Nanobody substitutions against an Hpt domain-containing protein from Lachnospiraceae

Target: MLLKECYDSFGGSYETIMQRLPREETVKKFALKFLSDPSFGDLHKALECGDYERAFLAAHSLKGVSSNLAFARLSISSGELTELLRDRESRIPDEESCRELFERVTTDYEAVTKALMELEQNSEADV

Starting nanobody, numbered sequentially along the chain: QVKLQESGGGLVQPGGSLRLSCASSVPISDSARLGWYRQAPGKQRELVAGIINGVVKYYADSVKGRFTISRDDAKNTVFLQMNSLTTEDTAVYYCNAKGSSDDDDYDYWGQGTQVTVSS

All structures and outcomes here are a model's predictions, and none comes from a lab measurement.

1. R33Y + N53W + D105E is predicted to destabilize the complex severely. In the starting nanobody, CDR1 residue R33 lies against target L35 and forms a salt bridge with target E120. In CDR2, N53 touches target G41 and hydrogen-bonds to Y109 and the D37 backbone, while D105 in CDR3 pairs with target K33. The mutant has no reliable pose, and the effects of the lost charge, the bulky tryptophan and the longer acid cannot be separated.

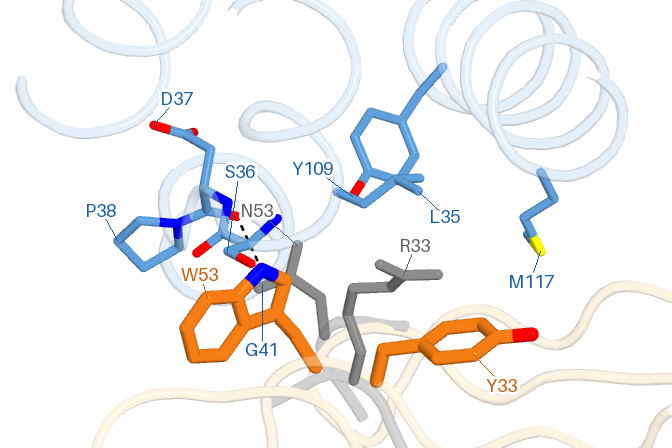
N53W and R33Y near target L35, D37, G41 and Y109, with old side chains gray, new ones orange and target residues blue. Only one of the repeated predictions is pictured each time, with dashes for its possible hydrogen bonds; the text counts only contacts that most of the models share.

2. V55->L leaves the predicted stability essentially unchanged. Valine and leucine at this CDR2 position both rest against target F40 and H44, so the extra carbon finds no new partner. The starting design remains the running best.

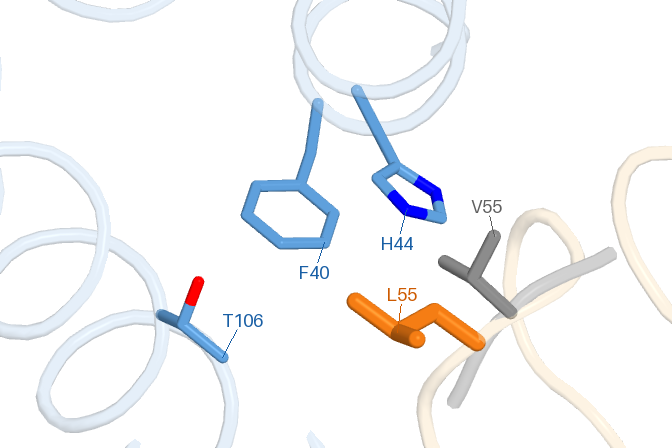
V55->L beside target F40 and H44.

3. R33->G is strongly disfavored by the calculation. Glycine has no side chain to cover target L35 or reach target E120, and the model cannot place the nanobody with confidence. As this is the only substitution, the arginine appears to be an anchor, although added backbone flexibility could also contribute.

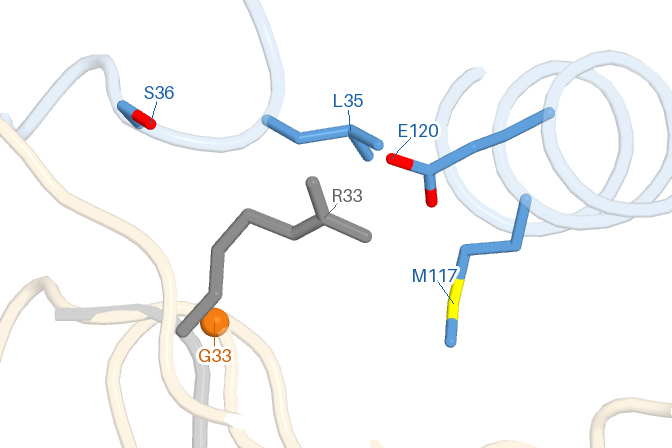
R33->G with target L35 and E120.

4. The calculation heavily disfavors R33->Q + V56->S + D105->S. The mutant gives up the charges that paired with target E120 and K33, and puts a hydroxyl where CDR2 residue V56 lay against target Y109 and E110. No dependable pose emerges, and the loss cannot be assigned to any one substitution.

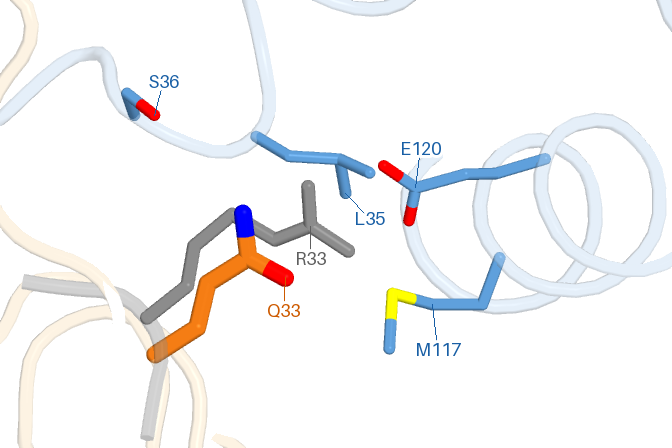
R33->Q with target L35 and E120.

5. R33->S is predicted to destabilize the complex greatly, and its pose is uncertain. Serine can hydrogen-bond, but it is short and uncharged, so it is unlikely to replace either the arginine's reach to target E120 or its contact with L35.

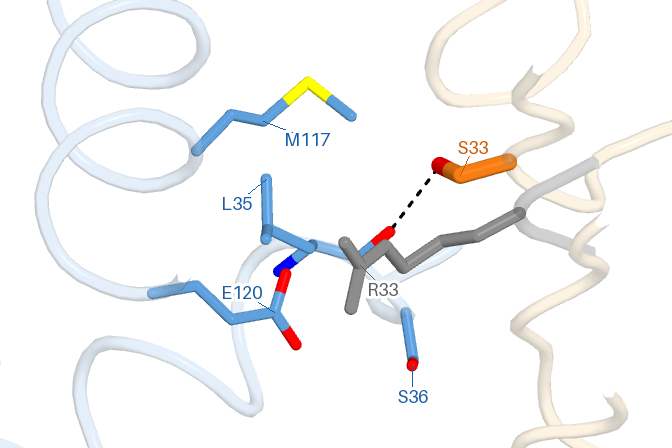
R33->S near target L35 and E120.

6. With R33->V, predicted stability again falls sharply. Valine might suit target L35 chemically, but it offers nothing to E120, and the model settles on no pose. A small hydrophobic group is apparently no substitute for a long cationic one.

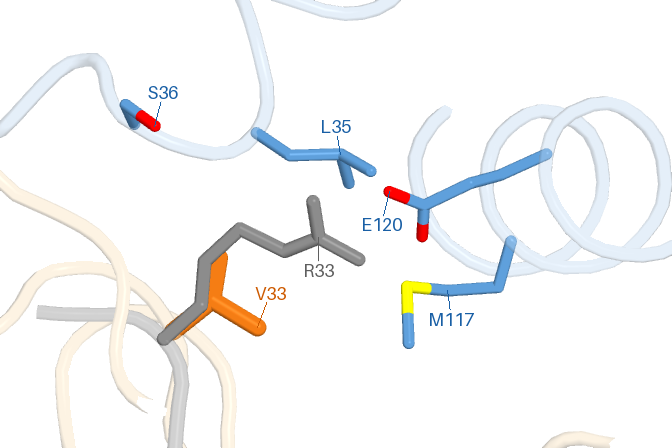
R33->V near target L35 and E120.

7. I52->T is strongly disfavored. This CDR2 isoleucine sits against target L35, T113 and M117, a largely nonpolar patch, and with threonine the pose becomes unreliable. Threonine keeps the branched shape but is smaller and carries a hydroxyl, which is probably costly to bury here.

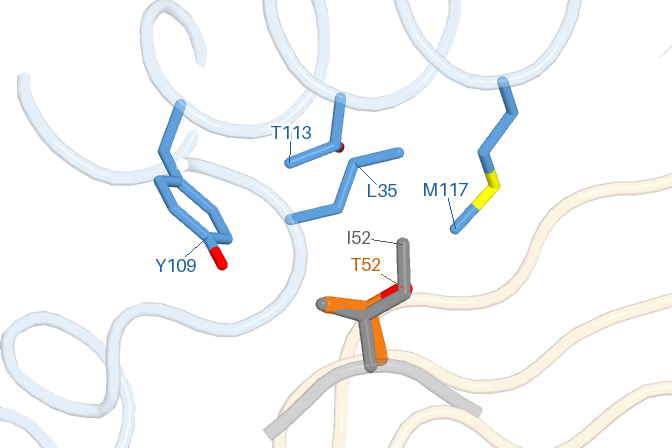
I52->T among target L35, Y109, T113 and M117.

8. A large destabilization is predicted for R33->V + N53->S + V55->P. The replaced residues contacted target L35 and E120, the D37, G41 and Y109 group, and F40 and H44, respectively. The mutant has no trustworthy pose. R33->V does comparable damage alone, so this result says little about the serine or the proline.

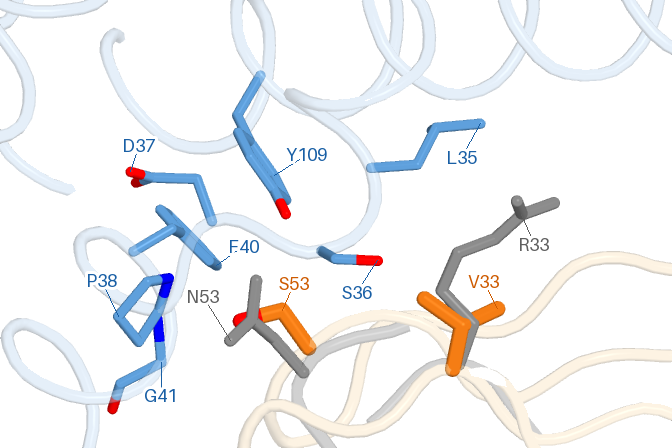
N53->S and R33->V overlaid on the earlier design's pose, near target L35, D37, G41 and Y109.

9. S31->A makes no real difference to the calculation. The CDR1 serine touches target P38, whereas alanine has no steady partner. In CDR3, S101 gains contact with target S36, including a hydrogen bond between backbones, and D105 loses its salt bridge to target K33. These shifts may offset each other, and the starting design is still the running best.

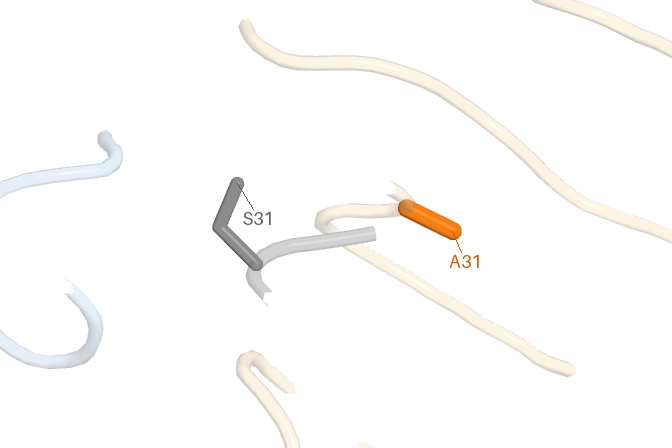
S31->A, with the old nanobody overlaid on the new pose and no target residue close enough to draw.

10. N53->S + Y58->H + G99->N is predicted to stabilize the complex and becomes the running best. S53 keeps the hydrogen bond to target Y109 but drops the contacts with D37 and G41. In CDR2, Y58 touched only target M117, whereas H58 lies along E110, T113, K114 and M117 and hydrogen-bonds to T113. In CDR3, N99 grazes target S36, where glycine had no steady contact. Nanobody K98 also gains a salt bridge to target E124 and S100 a backbone hydrogen bond to target S36, while D105 loses target K33. The compact, polar histidine ring plausibly fits this helix face well, but no substitution is tested alone, so the credit goes to the set.

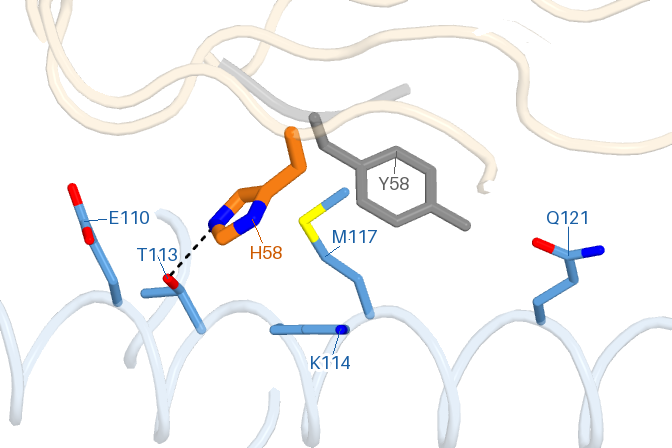
Y58->H against target E110, T113, K114 and M117.

11. R33->Y, made on the new running best, is disfavored by the calculation. Tyrosine still covers target L35 and also reaches M117, but the salt bridge to E120 is gone, as is the one between nanobody K98 and target E124. The complex keeps a defined pose, which suggests that a large ring can supply the nonpolar contact but cannot make up for the charge.

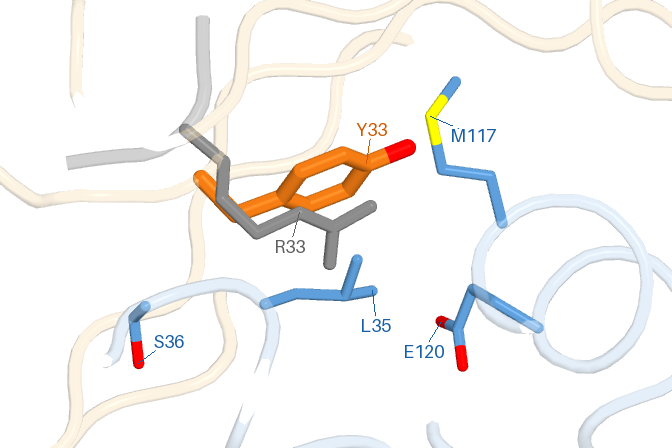
R33->Y among target L35, M117 and E120.

12. S53->Y is predicted to destabilize the complex substantially. The serine's hydrogen bond to target Y109 disappears, and the tyrosine instead lies over target S36, D37 and P38, bonding to the S36 backbone. Touching more residues does not help. The likely reason is that the site suits a small polar side chain that can bond to Y109, and the ring has to point elsewhere.

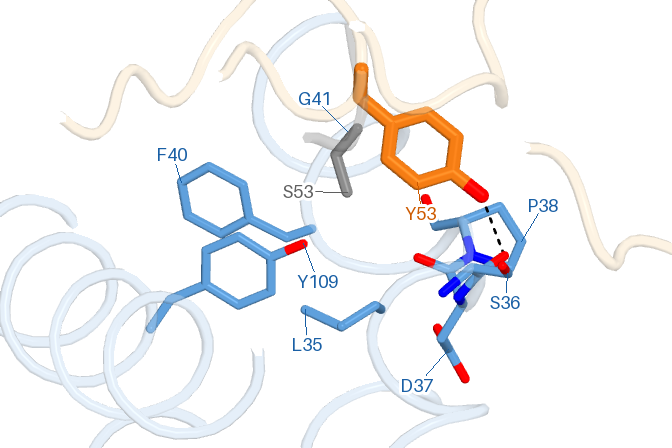
S53->Y near target S36, D37, P38 and Y109.

13. The calculation favors I52->V, which is carried forward in the running best. By this stage I52 contacts target Y109 and M117, and valine contacts Y109 and T113 instead. The exchange does not fully explain the gain, though a shorter side chain may let CDR2 sit more snugly. Valine is close in shape to the threonine disfavored in the starting design, which suggests that this position needs to stay nonpolar.

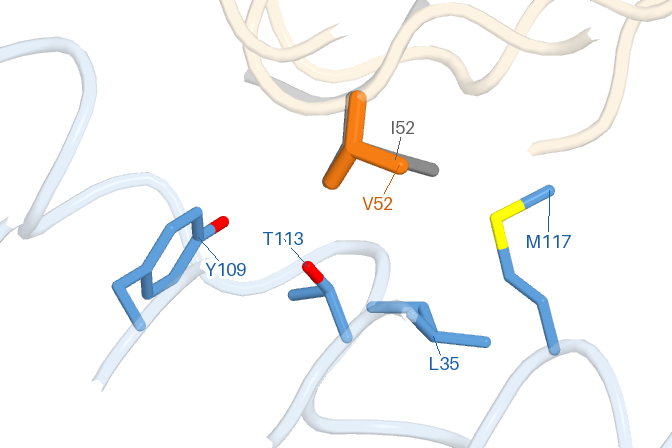
I52->V among target L35, Y109, T113 and M117.

14. S101->L is about neutral for predicted stability and is not kept. The CDR3 serine only brushes target S36, and leucine makes fuller contact with it. A small polar partner probably offers little hydrophobic surface to bury.

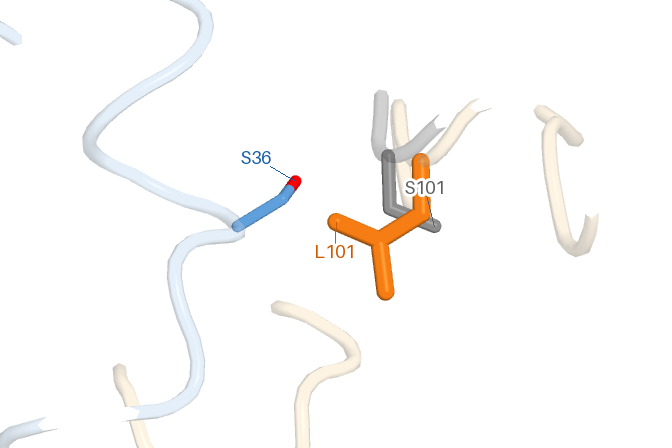
S101->L beside target S36.

15. D103->L is neither favored nor disfavored, so the running best stands. Neither side chain makes a steady contact with the target from this CDR3 position, consistent with the indifference to swapping an acid for a hydrophobe.

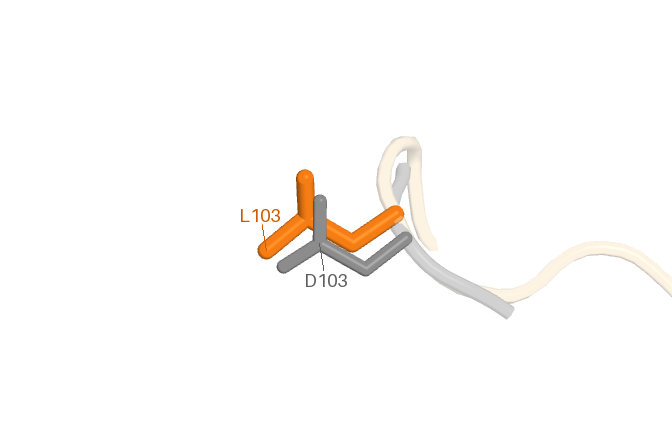
D103->L, with no target residue close enough to draw.

16. S31->D + V55->L + S100->H is predicted to destabilize the complex. Position 31 trades light contact with target L35 and S36 for light contact with P38. L55 keeps target F40 and H44, and H100 keeps the backbone hydrogen bond to target S36. The main losses are nearby: nanobody D30 no longer pairs with target K45, and S53 no longer rests against target Y109. The new acid next to D30 may disturb CDR1, but it is not tested alone, and V55->L is only known to be neutral in the starting design.

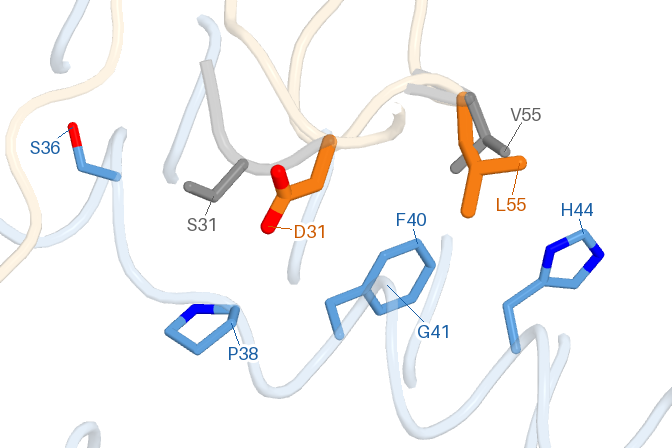
V55->L and S31->D near target S36, P38, F40 and H44.

17. V55->T + H58->E + N99->H is heavily disfavored and yields no convincing pose. It puts a hydroxyl at the contact with target F40 and H44, removes the ring lying along target E110 to M117, and replaces an asparagine that now hydrogen-bonds to target S36. Repulsion between the new glutamate and target E110 is possible, but any of the substitutions could be responsible.

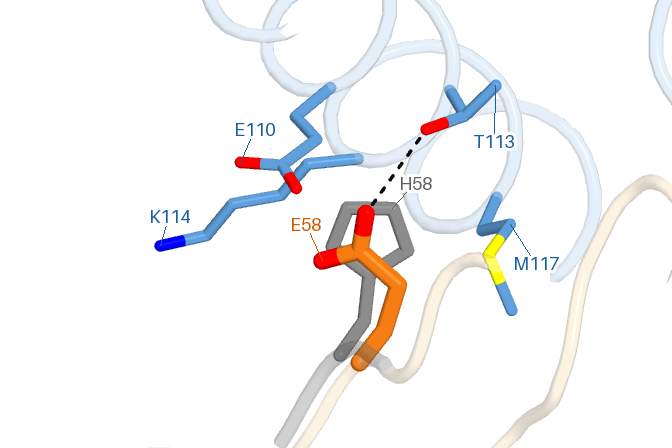
H58->E near target E110, T113, K114 and M117.

18. V55->I has no appreciable effect on predicted stability and is not adopted. Isoleucine contacts target F40 and H44 just as valine does, and nanobody R33 picks up a contact with target M117 without evident benefit. As with leucine, extra aliphatic bulk is tolerated but goes unrewarded.

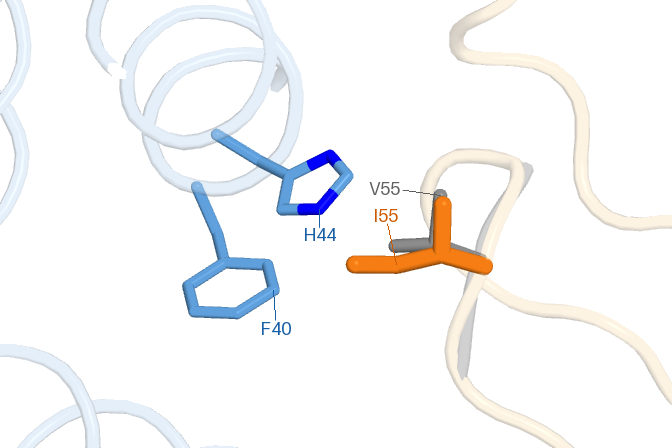
V55->I beside target F40 and H44.

The best design overall is mutant 13, which carries I52->V + N53->S + Y58->H + G99->N. The calculation strongly favors it over the starting nanobody and is confident of its interface.

Final sequence: QVKLQESGGGLVQPGGSLRLSCASSVPISDSARLGWYRQAPGKQRELVAGIVSGVVKHYADSVKGRFTISRDDAKNTVFLQMNSLTTEDTAVYYCNAKNSSDDDDYDYWGQGTQVTVSS

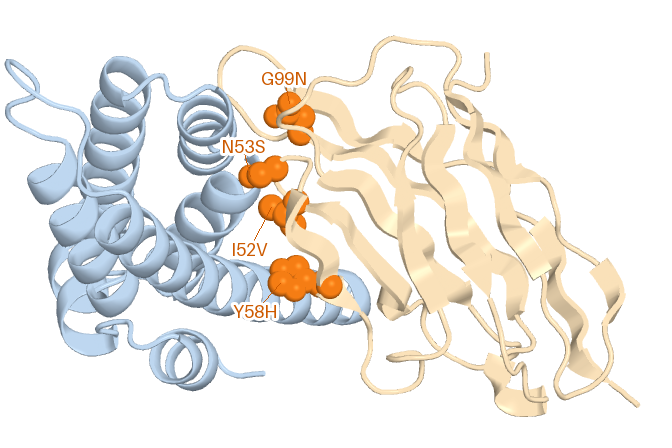
The final complex, with the target pale blue, the nanobody pale orange and the substituted side chains as orange spheres.

Against this target, the predictions favor an arginine at nanobody position 33, long enough to cover target L35 and charged to pair with E120. They also favor a compact CDR2 against the target helices: valine at 52 against Y109 and T113, a small polar residue at 53 bonding to Y109, and an aliphatic residue at 55 against F40 and H44. V56 contacts target F40, Y109 and E110, and H58 spans target E110 to M117, though neither position is varied alone.

Around this core in the final model, nanobody D30 and D102 pair with target K45 and K33, and N99 and the S100 backbone hydrogen-bond to target S36. Framework L47 meets target M117 and Q121, and framework Q44 touches target A125. Nanobody K64 lies close to target K114, a like-charge pairing that remains untested.

The predictions argue against small or uncharged replacements at 33, a polar side chain at 52 and a bulky ring at 53. They show no gain from enlarging the residue at 55 or from adding leucine at 101 or 103.